A phenylalanine, set on a helix and flanked by two cysteines, is the most distinctive residue of this site on a DUF982 domain-containing protein from Mesorhizobium. The binder is a nanobody, numbered sequentially along its chain. All structures and binding effects here are computed, so they may not hold in an experiment.

Target: MFGQDSSQILYPEDIDRLCAIFDAVCDRYRILPDSEAALDLAADLVRLFQSGMAGETALRIAAEARLTEPYRLAG

Starting nanobody: EVQLVESGGGTVQPGGSLRLSCEVSGTIFRIVSLGWDRQAPGKQRELVATINSRGSITYADSVKGRFAISRDKDKNTVYLEMNNLKPEDTAVYYCDVLELEGGTLILIQSWGQGTQVTVSS

This is the structural model for those sequences.
């Protein structure tokens, strides 16, 4: 398996890593676990990973950029 | 716990089409993504297609342009329309769901029992 292709199955260790990023971003931006924003963030993170973005720093930056998306949607 | 019920598998000739369905029921938390994996004999399970709660879709390179995933937003049901099927698509196809456990930041993944797709001439 050439692990950094454009789609990736989630292994348990990948889920653990995504949960850690998810938790850190929710804490920093004060996103409540049961909120719509938390669900949206989880969906975005998983999609980014499954589309080939495996780096923790890259995932965090991309996820945070989506949280400030109102400015990007105006452009 | 969730229950995943797959249907729509079968045997077709190369170039044929099939439409898979998966209904998610039971005690459902908040669904992050729904999708399809497959596993051919002697091979590792691989991602086929996913659709997340925001409507974003991911396909494996091997199925792009031939398969289409969709979701019924009023139901927790996901579909996989498979066109131009090839012998290489022969596999057991599994529905999968990724959930966010209620009130937590814990991700939970579940799979169904699978449905056989066979493409043979």
């Amino acid at each position: 398996m050439f692990g950094q292709d454009s789609s990736q199955i989630l292994y348990p260790e990948d889920i653990d890593r995504l949960c850690a990023i998810f938790d850190a971003v929710c804490d920093r931006y004060r996103i409540l676990p049961d909120s719509e924003a938390a669900l949206d963030l989880a969906a975005d993170l998983v999609r980014l990973f499954q589309s080939g973005m495996a780096g923790e720093t890259a995932l965090r930056i991309a996820a945070e950029a989506r949280l400030t998306e109102p400015y990007r949607l105006a452009g | 716990e969730v229950q995943l019920v797959e249907s729509g598998g079968g045997t077709v000739q190369p170039g044929g089409s099939l439409r898979l369905s998966c209904e998610v029921s039971g005690t459902i938390f908040r669904i992050v993504s729904l999708g399809w994996d497959r596993q051919a004999p002697g091979k590792q399970r691989e991602l086929v297609a996913t659709i997340n709660s925001r409507g974003s879709i991911t396909y494996a390179d091997s199925v792009k342009g031939r398969f289409a995933i969709s979701r019924d937003k009023d139901k927790n049901t996901v579909y996989l329309e498979m066109n131009n099927l090839k012998p290489e698509d022969t596999a057991v196809y599994y529905c999968d769901v990724l959930e966010l456990e209620g009130g937590t930041l814990i991700l939970i993944q579940s799979w169904g029992q699978g449905t056989q797709v066979t493409v043979s001439s």

That phenylalanine, target F22, meets L100 and L105 of the binder's CDR3. Binder CDR1 reaches the target's P33–S35 loop, while CDR2 lies along the helix bearing target D40, D44 and R47. The starting design is the current lead until a trial improves on it.

## Trial 1: I57T, I106P, Q109N

What happens with I57T in CDR2 plus I106P and Q109N in CDR3?

Prediction: Affinity falls, and no reliable pose emerges. The original residues only graze the target: I57 at R47, I106 at C19, and Q109 at L10 and I15. Proline might distort CDR3, but its effect is not isolated.

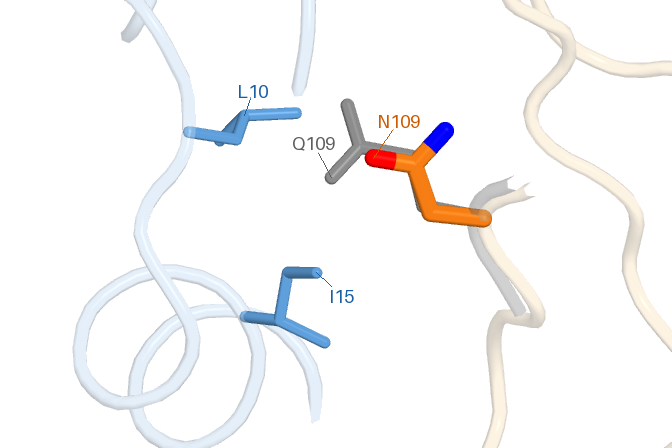
Q109N near target L10 and I15, overlaid on the earlier pose, with the old side chain gray, the new one orange and target residues blue. Only one of the repeated predictions is pictured each time, with dashes for its possible hydrogen bonds; a bond that most other predictions lack is treated as absent in the text.

## Trial 2: R30K, R54D, L100V

How do R30K, R54D and L100V, one in each CDR, fare?

Prediction: The calculation strongly disfavors them and finds no dependable pose. Binder R30 had hydrogen-bonded to the backbone of target P33 and S35, R54 had formed salt bridges with target D40 and D44, and L100 had packed against target F22 and L39. Placing aspartate beside two acids is a plausible cause, though all three contacts are at stake.

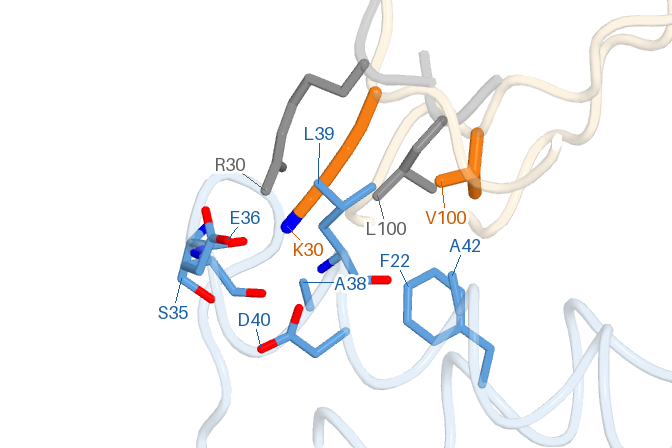
R30K and L100V overlaid on the earlier pose, near target F22, S35 and L39.

## Trial 3: G102N

What does G102N do in CDR3?

Prediction: Affinity rises. The glycine had no stable contact, whereas asparagine brushes target D34, and the backbone of binder G103 gains a hydrogen bond to that aspartate. The benefit may come from repositioning the loop. G102N joins the current lead.

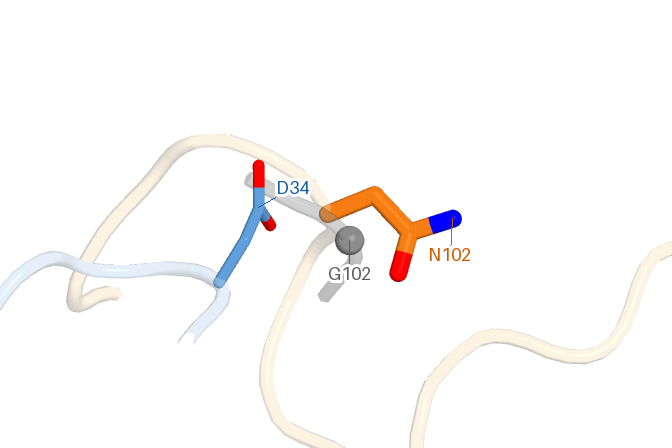
G102N beside target D34.

## Trial 4: R54A, S56D, L98N

What follows from R54A and S56D in CDR2 with L98N in CDR3?

Prediction: Affinity drops sharply, leaving the pose uncertain. Alanine cannot keep binder R54's salt bridge to target D44, and polar asparagine is a poor match for target V46, which L98 had covered. Binder S56 had rested against target R47. The individual effects cannot be separated.

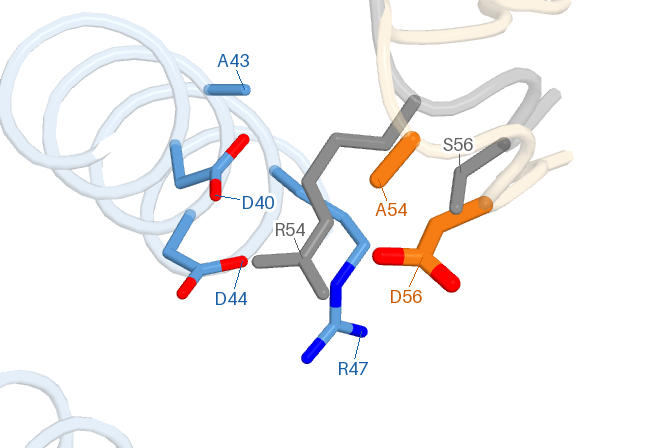
R54A and S56D with target D40, A43, D44 and R47.

## Trial 5: G103P

How does CDR3 respond to G103P?

Prediction: This substitution is heavily disfavored, with no trustworthy pose. Binder G103 had made a backbone hydrogen bond to target D34. Proline lacks an amide hydrogen and restricts backbone shape, either of which could explain the loss.

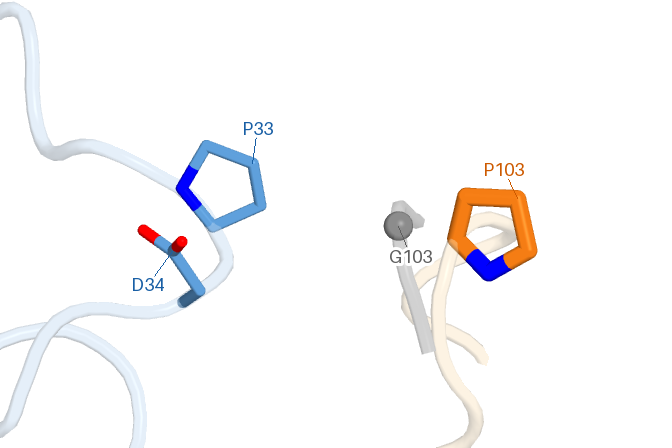
G103P near target P33 and D34.

## Trial 6: I31Y, L107F

What comes of two aromatics, I31Y in CDR1 and L107F in CDR3?

Prediction: Affinity falls steeply, and the binder cannot be placed reliably. Binder I31 had only skimmed target L39, while L107 had packed against target C19. Either ring might be too bulky.

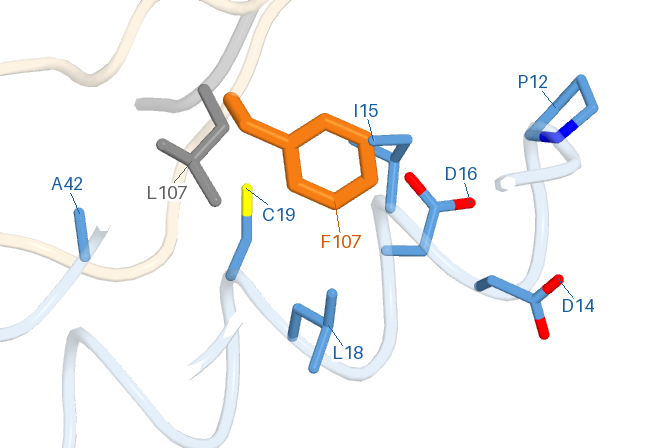
L107F overlaid on the earlier pose, near target I15, L18 and C19.

## Trial 7: S56Y, Y59L, L105T

What is the effect of S56Y and Y59L in CDR2 with L105T in CDR3?

Prediction: The calculation favors this set. Binder T105 gives up leucine's contact with target P33 but keeps F22, D23 and C26, adding a hydrogen bond to D23. With both a methyl and a hydroxyl, threonine seems suited to this mixed surface. Binder Y56 lies against target R47 as serine did, and L59 makes a faint new contact with target S7. All three enter the current lead, and none can claim the gain alone.

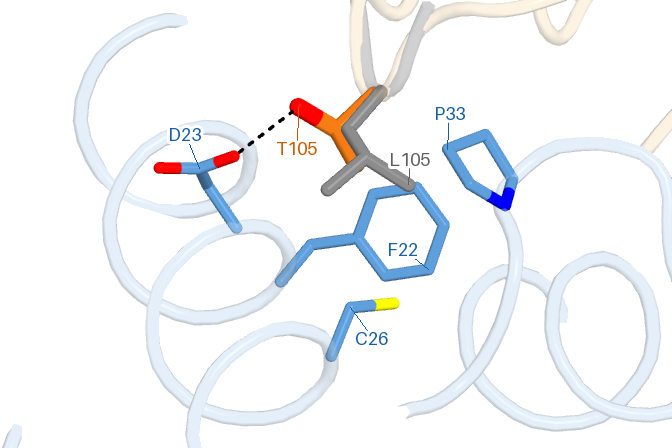
L105T with target F22, D23, C26 and P33.

## Trial 8: L107E

What does an acid, L107E, do in CDR3?

Prediction: Affinity falls by a wide margin, without a credible pose. Leucine had sat against target C19, near I15 and L18. Burying a charge in that nonpolar patch is probably costly.

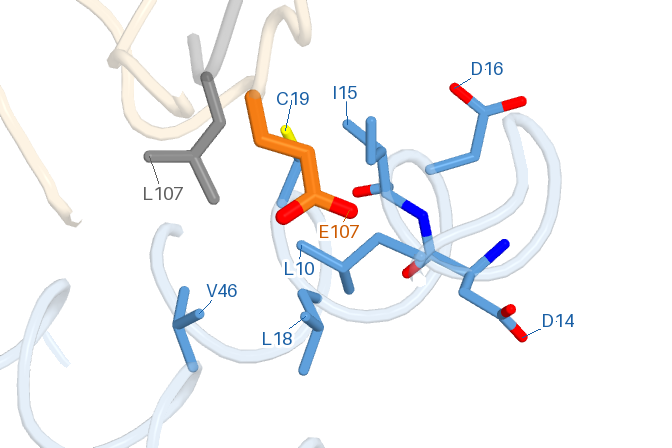
L107E overlaid on the earlier pose, near target I15, L18 and C19.

## Trial 9: T50S, T58N

How do T50S and T58N perform in CDR2?

Prediction: Affinity is essentially unchanged. Both threonines had touched the target only lightly. Binder S50 now hydrogen-bonds to target Q50, N58 bonds to target S7 and the Q50 backbone, and L107 gains contact with target L18. The new bonds may merely replace bonds to water. Neither substitution is kept.

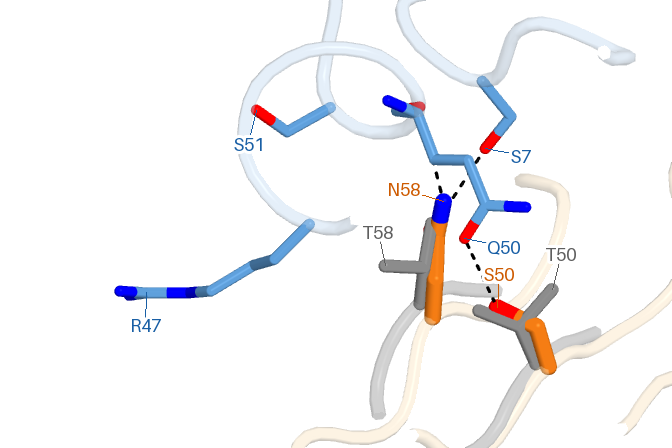
T50S and T58N with target S7, R47, Q50 and S51.

## Trial 10: S33W

What happens when CDR1 takes S33W?

Prediction: It is disfavored. Serine had grazed target V46, and tryptophan grazes target Q50 instead. Binder L107 gains target L18, but N52 loses its hydrogen bond to the target A43 backbone, and framework L47 leaves target Q8. The ring appears to disturb neighboring contacts.

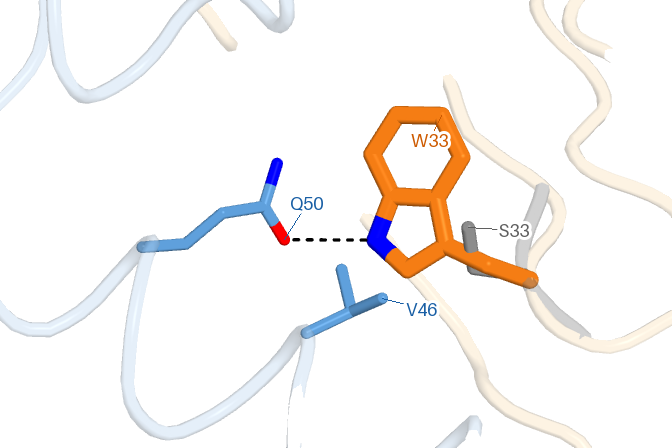
S33W near target V46 and Q50.

## Trial 11: S33G

And what of S33G at the same position?

Prediction: Affinity holds about level. The slight contact with target V46 disappears, suggesting that serine contributes little and that this position needs chiefly to avoid bulk. The current lead keeps S33.

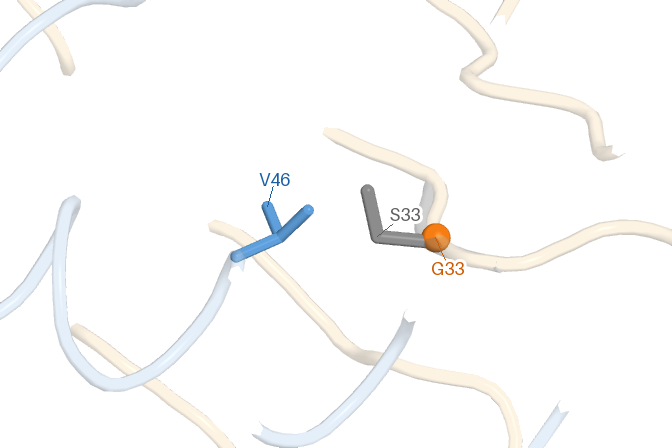
S33G near target V46.

## Trial 12: I28T, Y56G

What results from I28T in CDR1 and Y56G in CDR2?

Prediction: Affinity goes up. Binder position 28 has no lasting contact before or after. Glycine retains little of tyrosine's packing against target R47, but the binder's I57 backbone now hydrogen-bonds to R47, and T58 bonds to target S51. Glycine may let CDR2 settle closer, although its effect is not isolated. Both substitutions join the current lead.

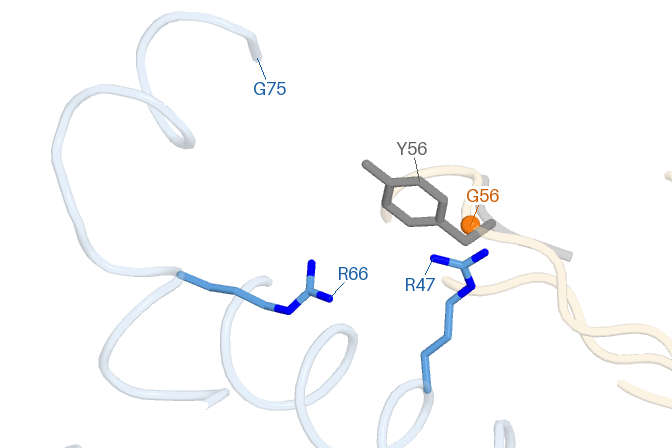
Y56G with target R47, R66 and G75.

## Trial 13: I57T, T58R

How does CDR2 fare with I57T and T58R?

Prediction: The pair is strongly disfavored, and its pose is unresolved. Binder I57 had bonded to target R47 through its backbone, while T58 had packed against target Q50 and bonded to S51. Arginine could crowd that spot or be repelled by target R47.

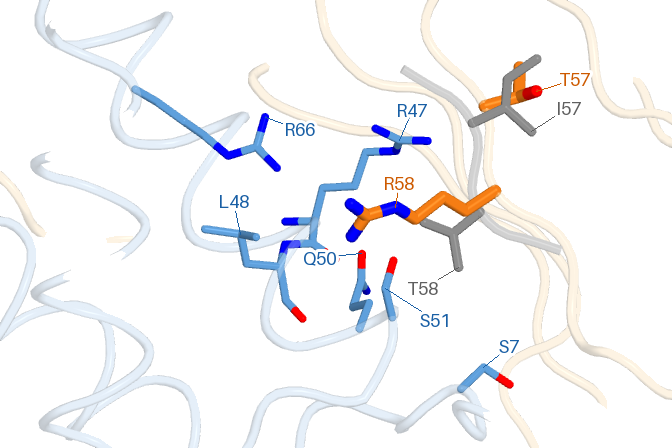
I57T and T58R overlaid on the earlier pose, near target R47, Q50 and S51.

## Trial 14: I31F, T58K, L107A

What do I31F, T58K and L107A do across the three CDRs?

Prediction: A large fall in affinity follows, with no reliable pose. Phenylalanine adds bulk at a marginal contact with target L39, lysine removes the hydroxyl that bonded to target S51, and alanine offers less surface to target C19. Any of these could contribute.

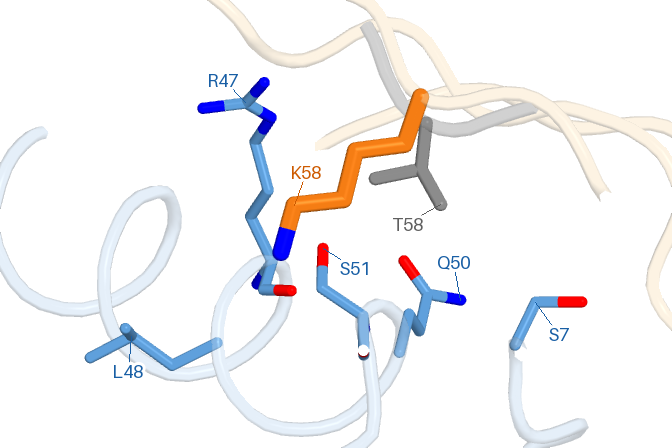
T58K overlaid on the earlier pose, near target R47, Q50 and S51.

## Trial 15: I57T

What does I57T do alone?

Prediction: The calculation shows no real preference. The hydrogen bond to target R47 persists, as it uses the binder's backbone. This points to T58R as the main liability in trial 13. The current lead retains I57.

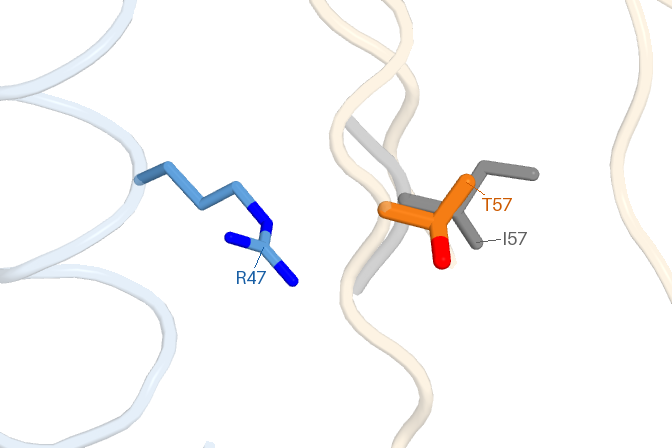
I57T beside target R47.

## Trial 16: G56I, L100I

What follows from G56I in CDR2 and L100I in CDR3?

Prediction: Affinity declines markedly. Binder I56 packs more fully against target R47, I100 adds target A42 to F22 and L39, and L107 reaches F22. However, binder R30 loses its contact with target L39 and its bond to the D34 backbone, and N52 loses its bond to the target A43 backbone. The extra packing may come at the expense of the overall fit.

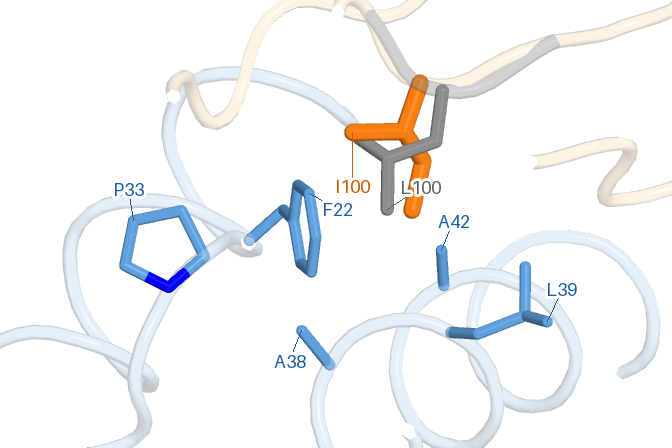
L100I with target F22, L39 and A42.

## Trial 17: L107W

How does L107W fare in CDR3?

Prediction: It is sharply disfavored. Where leucine met target C19, tryptophan also reaches L18, F22, A42, L45 and V46. Yet binder R30 loses a salt bridge to target D34, N52 loses its bond to target A43, and R54 no longer packs against target D44. The ring probably pushes the other loops out of position.

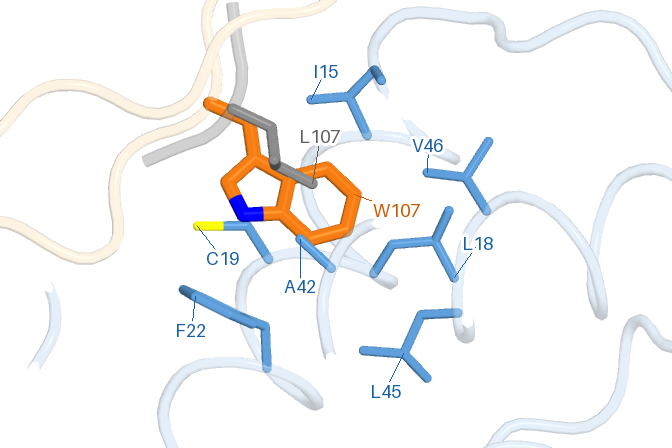
L107W among target L18, C19, F22, A42, L45 and V46.

## Trial 18: L100R

What does a positive charge, L100R, do in CDR3?

Prediction: Affinity falls substantially. Leucine had packed against target F22 and L39, but arginine only skims L39, and the pose moves. Binder R30 trades its contacts with target P33 and D34 for a salt bridge to E36. A charged side chain seems ill suited to this hydrophobic spot.

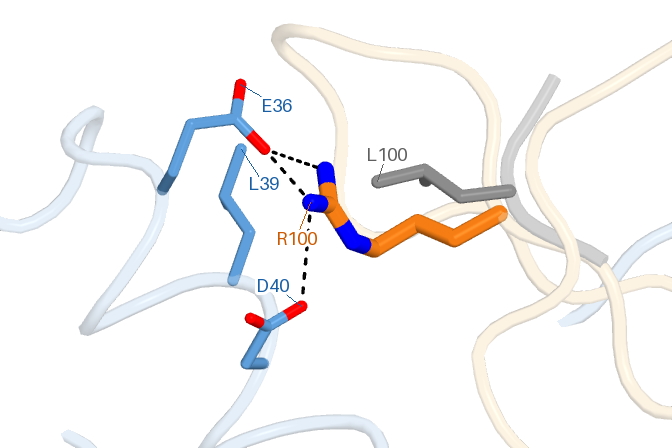
L100R near target E36, L39 and D40, with the old binder overlaid on the new pose.

## The resulting design

The best design comes from trial 12 and carries I28T, S56G, Y59L, G102N and L105T. Its predicted affinity is far above that of the starting nanobody, and its interface is modelled with confidence.

Final nanobody: EVQLVESGGGTVQPGGSLRLSCEVSGTTFRIVSLGWDRQAPGKQRELVATINSRGGITLADSVKGRFAISRDKDKNTVYLEMNNLKPEDTAVYYCDVLELENGTTILIQSWGQGTQVTVSS

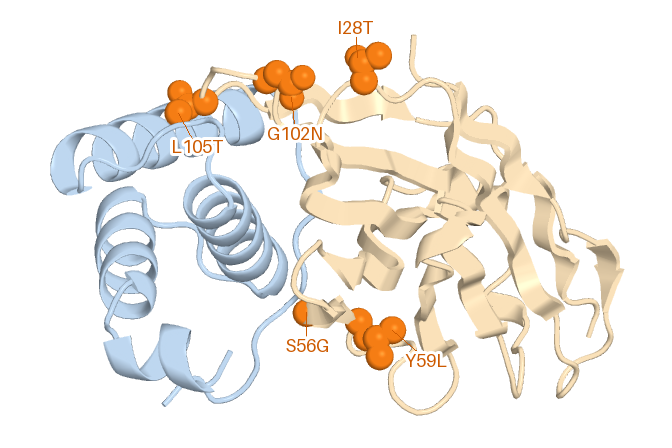
The final complex, with the target pale blue, the binder pale orange and side chains that differ from the start as orange spheres.

## What this target wants

The predictions favor moderately sized hydrophobic side chains at the center: binder L100 against target F22 and L39, and L107 against target C19. Binder V32 and L98 extend this packing to target A42, A43 and V46, though neither is tested alone.

Around that center, the favored designs make polar contacts. Binder R30 pairs with target D34, R54 with target D40 and D44, and N52 bonds to the target A43 backbone. Threonines at binder 58 and 105 offer hydroxyls to target S51 and D23. Asparagine at 102 and glycines at 56 and 103 accompany backbone hydrogen bonds to target D34 and R47.

The calculation disfavors charge at binder 100 or 107, tryptophan at 33 or 107, proline at 103, and probably long basic side chains at 58. Added packing is predicted to be a poor trade when it costs the surrounding hydrogen bonds and salt bridges.